Interviewer: The target is a nuclear transport factor 2 family protein from Congregibacter sp.

Target sequence: MSNADSHLEVAKRFLNALNNNDGDEVRAVYHPDATIWHSFHPGGYQSIDDNVKTLNWMHRKLPKLSYNIVRLESLADGYLQQHVLRGEMEDGTAVELYACAICTVKDGRIHKLEEYLDPSQVAALQN

Starting nanobody, numbered sequentially: QVQLQESGGGLVQPGGSLRLSCAASGLTFSLFAPSWYRQAPGKERELVATTGLLPPDTQYADSVKGRFTISRDNAKNTVSLQMNSLKPEDTAVYYCNLAYTSGRRTKQYWGQGTQVTVSS

This is the structural model for those sequences.
């Protein structure tokens, strides 16, 4: 298996875990020393525990939540993922969050995740 | 012009309650993560509570957990701090803060502060 193939297998494993709201699998895909950064989090990094907590909350807020790949590319030390997170709030409001994530892979696990999205897209979720 | 106006401070006995409010204008409130900080005499300013940008990002200083509740109201461009079971060590000037991150830079706006005094 090439490095490129192994990076994309990590990306697919992570995507499946996110779509299934599988917190145990999310933790398993992260390297224990992973750093998680989102463009919408002022000044800070997110812990793995908080990442799983946020995923759980997102699935409760958006019961039909799904991560939909637009583009997935292997990089020298990881991968680039463009996706649309789609869901629907209880009141029927459609949610579409366009994001780009750059991940570093170490020892077959995500060592660094950096996600960019427009924070205005999350206003509906701030209730 | 960005303005933050705090209100709701005052003198209260131990065990009492106060509700602080911060009204924001001159900005798109939903882009900001609101927080309350406090500064007691001779001490550095410390984070009391933040909503973060999304509800799961809400955090409290250990010294106020279970007693204080931060909330935001996007329709009114306000952030509030409900302070229950107040103690003398909560005496401080409380500051509203709005933070916006673009890339790795954070822009912050600060209110002028409102005094909270908890005294027997």

Designer: All structures and binding outcomes here are computational predictions, not measurements.

Interviewer: What happens with the binder mutations leucine 53 to tyrosine, proline 56 to methionine and threonine 101 to valine?

Designer: The modelled interface deteriorates sharply. Originally, Leu53 in CDR2 rests against the target's hydrophobic Phe40, Pro119 and Val122, while Pro56 meets target Trp57 and Thr101 meets target Pro42. Tyrosine may be too bulky, but no reliable pose emerges to check.

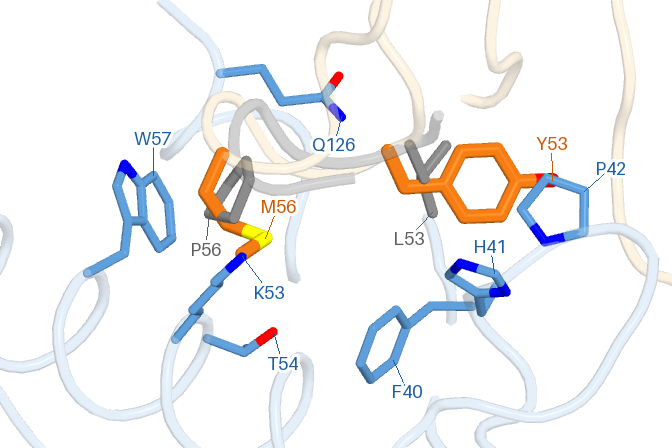
Leucine 53 to tyrosine and proline 56 to methionine near target Phe40 and Trp57, with old side chains gray, new ones orange and target residues blue. These views use one predicted model apiece and draw its polar contacts as dashes; a bond that most other predictions lack is treated as absent in the text.

Interviewer: And leucine 53 to valine, with alanine 99 to valine?

Designer: A large deterioration again, with placement uncertain. Ala99 in CDR3 only grazes target Pro42, so the likelier cause is shortening Leu53.

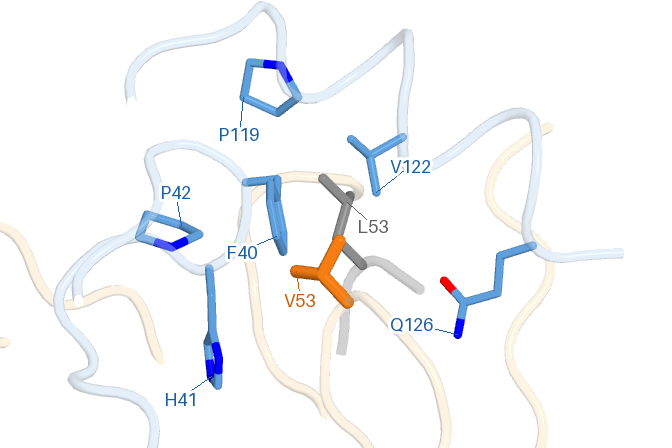
Leucine 53 to valine beside target Phe40, Pro119 and Val122.

Interviewer: Leucine 31 to isoleucine and glycine 103 to aspartate?

Designer: The interface deteriorates, leaving no dependable pose. Leu31 in CDR1 lies against target Pro119 and Ser120, where altered branching might fit poorly. Aspartate could also restrict CDR3's flexibility.

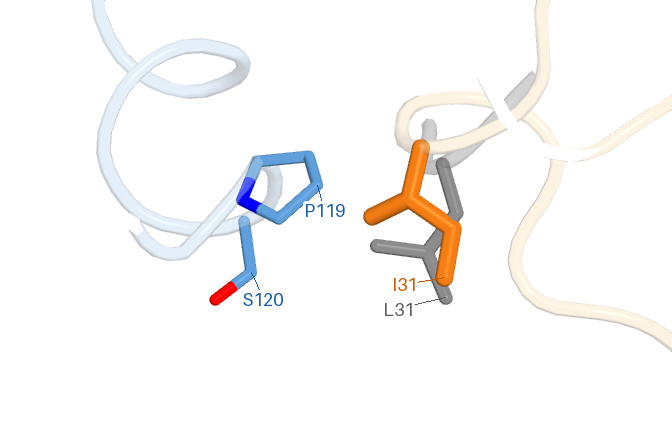
Leucine 31 to isoleucine beside target Pro119 and Ser120.

Interviewer: What about serine 30 to alanine with leucine 53 to isoleucine?

Designer: It deteriorates badly. In the incumbent, both positions hydrogen-bond to target Gln126 through their backbones; the new contacts are uncertain. Isoleucine keeps leucine's size and hydrophobicity, so shape may matter, though losing Ser30 could contribute.

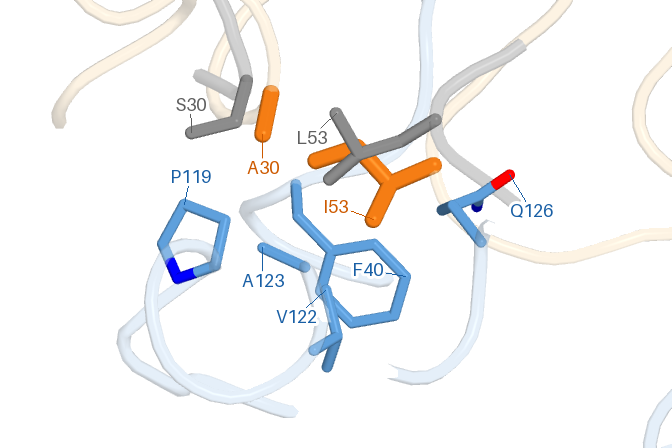
Serine 30 to alanine and leucine 53 to isoleucine near target Phe40, Ala123 and Gln126.

Interviewer: Alanine 33 to serine and threonine 58 to isoleucine?

Designer: The modelled interface improves, making this the incumbent. Position 33 loosens its contact with target Pro42, and 58 makes no steady contact either way. The benefit may be indirect: binder Gly103 gains a backbone-to-backbone hydrogen bond with target Ser39.

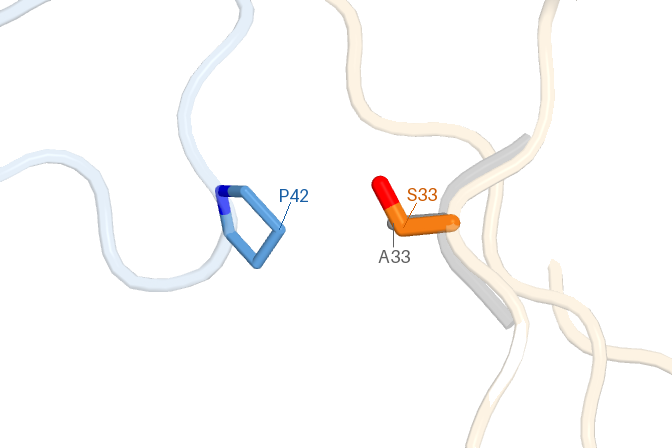
Alanine 33 to serine beside target Pro42.

Interviewer: Serine 30 to arginine, serine 33 to threonine and leucine 53 to threonine?

Designer: The deterioration is severe, and the binder cannot be placed confidently. Small, polar threonine probably covers Leu53's hydrophobic patch poorly, although the mutations are not separated.

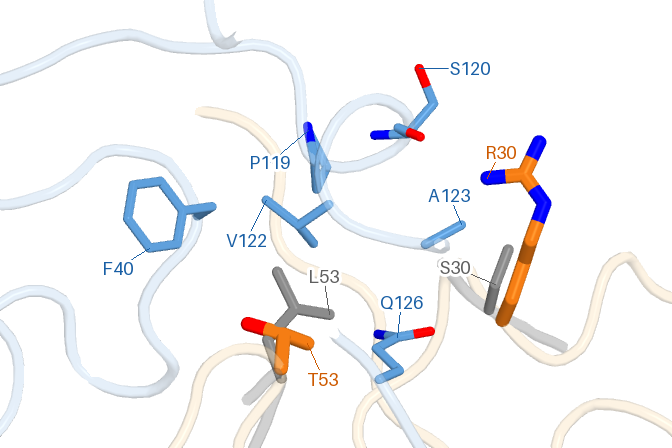
Leucine 53 to threonine and serine 30 to arginine, overlaid on the earlier pose near target Phe40 and Ala123.

Interviewer: How do leucine 31 to threonine and proline 56 to arginine fare?

Designer: The interface deteriorates greatly, with no trustworthy pose. Pro56 sits against target Thr54 and Trp57, and flexible, charged arginine may unsettle that loop. Leu31's packing may also suffer.

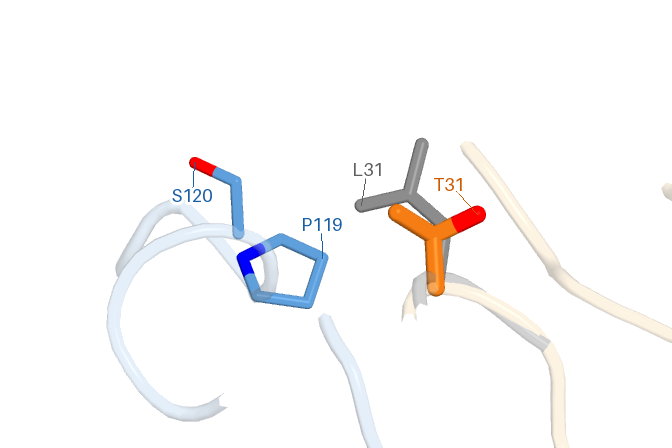
Leucine 31 to threonine, overlaid on the earlier pose near target Pro119 and Ser120.

Interviewer: Leucine 31 to methionine and tyrosine 100 to phenylalanine?

Designer: These bring a steep deterioration. Both original residues touch target Pro119, Tyr100 only lightly. Without a reliable pose, the contacts cannot explain why such conservative mutations cost so much.

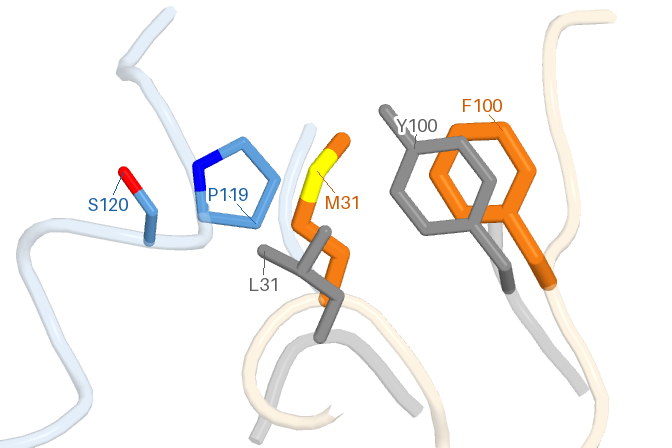
Leucine 31 to methionine and tyrosine 100 to phenylalanine near target Pro119 and Ser120.

Interviewer: Proline 55 to serine and serine 102 to glycine?

Designer: The modelled interface deteriorates heavily, and its geometry becomes uncertain. Pro55 lies against target Trp57, a favorable ring pairing, while Ser102 brushes target Ser39. Both mutations may loosen their loops.

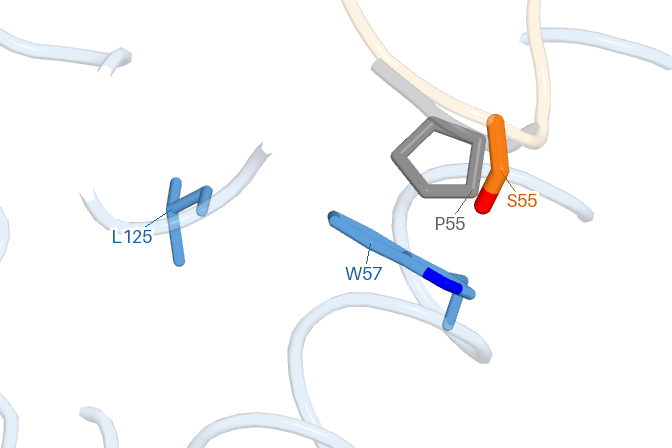
Proline 55 to serine near target Trp57 and Leu125.

Interviewer: And serine 33 to alanine, with glutamine 108 to glutamate?

Designer: It deteriorates sharply. Neither new residue holds a target contact, and binder Gly103 loses its bond to target Ser39. That suggests Ser33 helps indirectly, though the added charge could also matter.

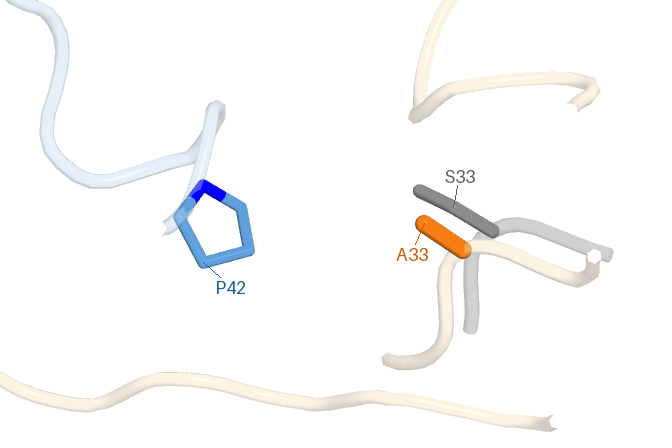
Serine 33 to alanine near target Pro42.

Interviewer: Proline 56 to tyrosine, alanine 99 to valine and threonine 101 to asparagine?

Designer: The modelled interface improves greatly, giving a new incumbent with a shifted pose. Position 56 leaves target Thr54 and Trp57 to lie against Asp50 and Lys53, its backbone hydrogen-bonding to Gln46. Val99 reaches target Pro42. Position 101 trades target Phe40 and His41 for Pro42 and Ser39, whose backbone hydrogen-bonds with the new amide.

Binder Ser33 and Thr50 also gain hydrogen bonds, to the target's Phe40 backbone and His41 respectively. Together, these gains apparently outweigh binder Ser30, Arg72 and Asn74 losing contacts with target Gln126.

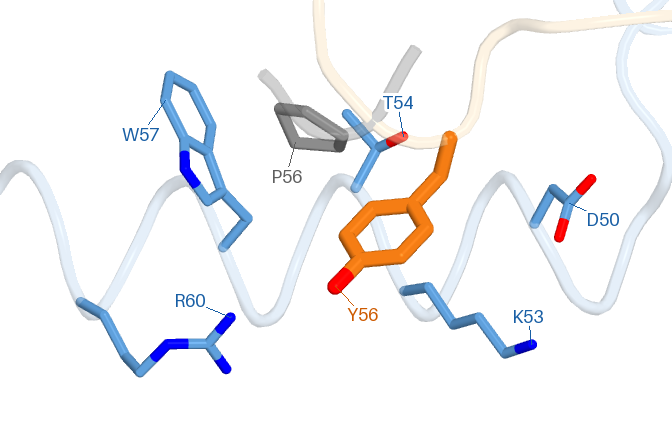
Proline 56 to tyrosine among target Asp50, Lys53, Thr54 and Trp57.

Interviewer: Threonine 50 to tyrosine, aspartate 57 to tyrosine and valine 99 to tyrosine?

Designer: A large deterioration follows. Tyr57 reaches beyond target His41 to bond with His38 and Gln46, but Tyr99 scarcely meets target Pro42. Binder Ser33 and Gly52 lose contacts with His41, and Gln59 leaves target Gly44. Three large rings probably crowd this loop.

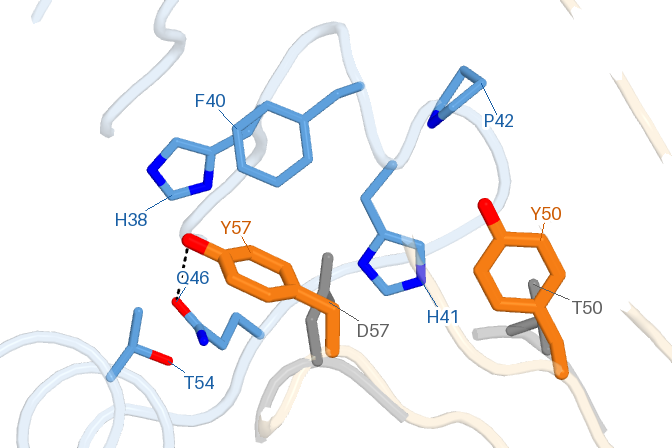
Aspartate 57 to tyrosine and threonine 50 to tyrosine around target His38, His41 and Gln46.

Interviewer: What about leucine 31 to threonine with lysine 107 to glutamate?

Designer: The interface improves, and this design becomes the incumbent. Position 31 moves from target Ser120 to Pro119, while 107 has no steady contact before or after, so the contacts explain little. Thr31 fares differently here than alongside Arg56, suggesting that context matters.

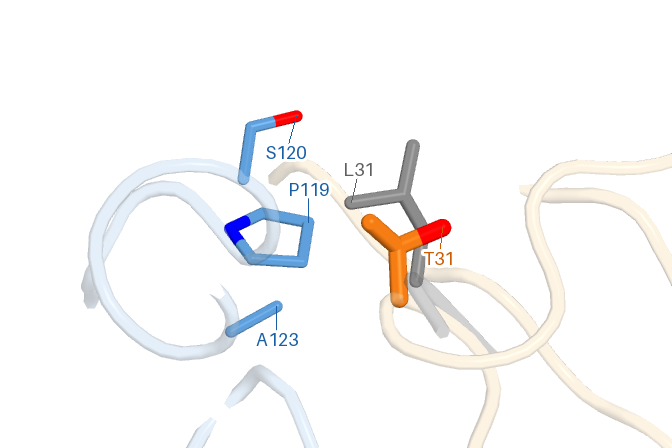
Leucine 31 to threonine near target Pro119, Ser120 and Ala123.

Interviewer: Glycine 103 to leucine and glutamine 108 to asparagine?

Designer: The modelled interface holds level, so the incumbent stays. Leu103 adds a contact with target Tyr116, while position 108 still has no steady partner.

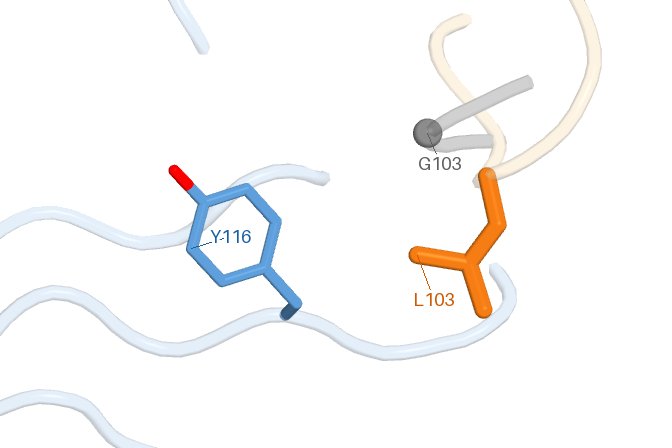
Glycine 103 to leucine beside target Tyr116.

Interviewer: And glycine 103 to leucine with phenylalanine 32 to tyrosine?

Designer: Essentially unchanged. Neither ring at 32 engages the target, and Leu103 again meets target Tyr116, a contact that seems to add little.

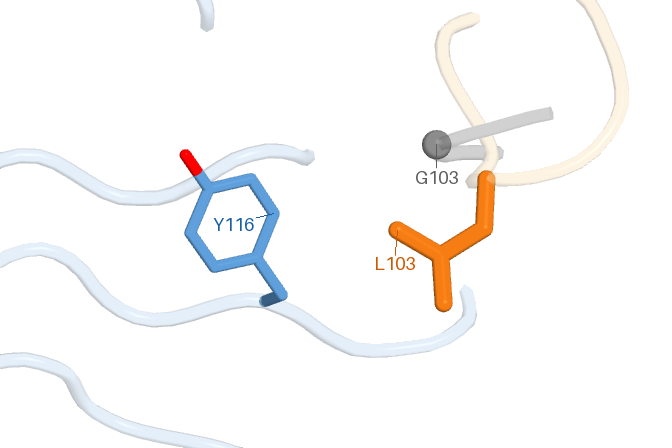
Glycine 103 to leucine near target Tyr116.

Interviewer: Threonine 51 to isoleucine, leucine 53 to phenylalanine and tyrosine 100 to arginine?

Designer: The interface deteriorates severely, without a credible pose. Thr51 only skims target His41, but phenylalanine may overfill Leu53's site, and arginine replaces a ring resting on target Pro119 with a charge.

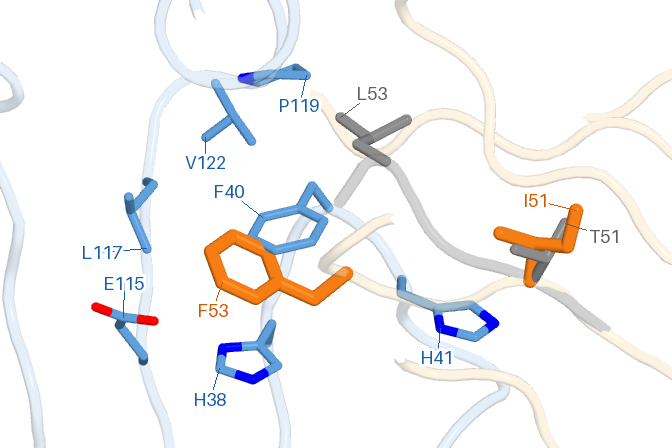
Leucine 53 to phenylalanine and threonine 51 to isoleucine, overlaid on the earlier pose near target Phe40, His41 and Pro119.

Interviewer: Phenylalanine 32 to tyrosine and proline 34 to alanine?

Designer: The outcome is about the same, and neither is kept. Neither position steadily contacts the target, though binder Ser33 loses its bond to the target's Phe40 backbone.

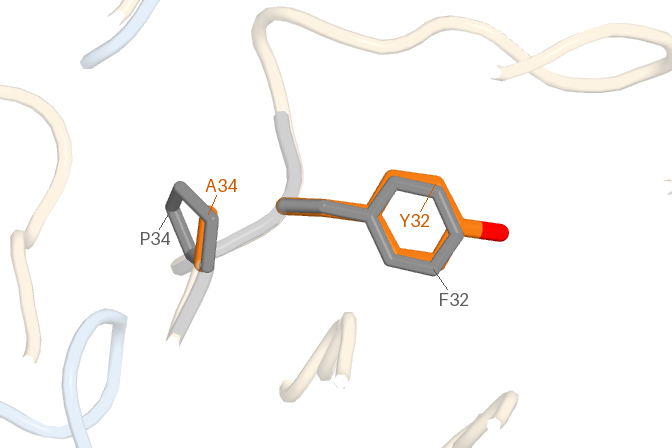
Phenylalanine 32 to tyrosine and proline 34 to alanine, with no target residue close enough to draw.

Interviewer: Serine 33 to tryptophan, threonine 50 to serine and glutamine 59 to valine?

Designer: The modelled interface deteriorates greatly, leaving placement unresolved. Ser33 and Thr50 sit against target His41, where tryptophan probably lacks room. Valine also cannot reproduce Gln59's hydrogen bond to the target's Tyr45 backbone.

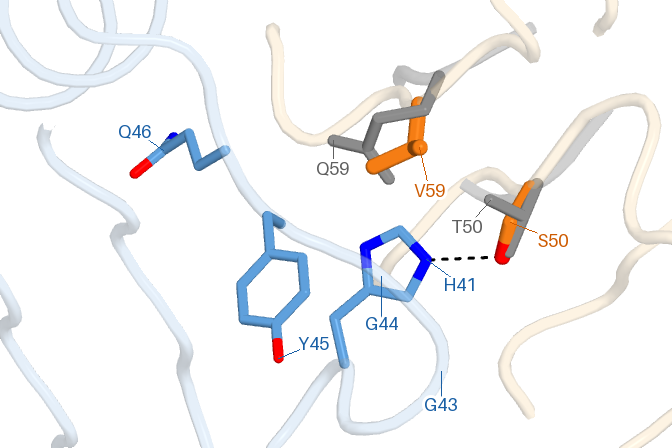
Glutamine 59 to valine and threonine 50 to serine near target His41, Gly44 and Tyr45.

Interviewer: Which design is best overall?

Designer: The incumbent carrying Thr31, Ser33, Tyr56, Ile58, Val99, Asn101 and Glu107. Its interface is confidently predicted and far better than the starting one.

Final sequence: QVQLQESGGGLVQPGGSLRLSCAASGLTFSTFSPSWYRQAPGKERELVATTGLLPYDIQYADSVKGRFTISRDNAKNTVSLQMNSLKPEDTAVYYCNLVYNSGRRTEQYWGQGTQVTVSS

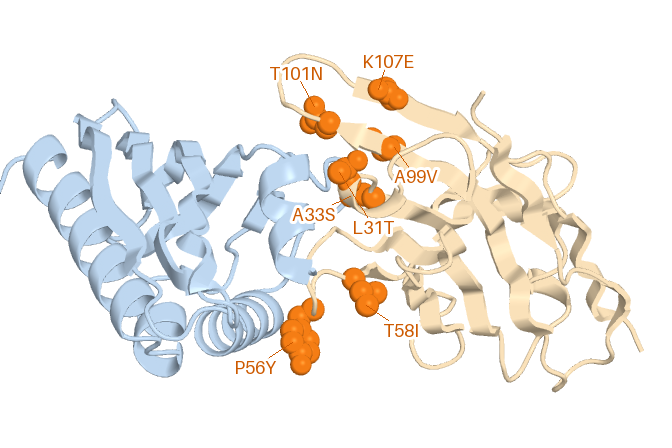
The final complex, with the target pale blue, the binder pale orange and mutated side chains as orange spheres.

Interviewer: What does this target want from a binder?

Designer: The predictions favor a hydrophobic CDR2 core: Leu53 against target Phe40, Pro119 and Val122, with Leu54 and Pro55 against target Trp57. Around target His41, they favor compact polar residues: Ser33, Thr50 and Asp57. Gln59 and Asn101 supply amides that bond to the target's loop backbone, Val99 covers target Pro42, and Tyr56 offers a broad ring to the helix bearing Asp50 and Lys53.

They disfavor bulky rings around target His41 and replacing binder Leu53 or Pro55. Every design that changes Leu53 deteriorates sharply, although each carries other mutations, so its importance remains an inference.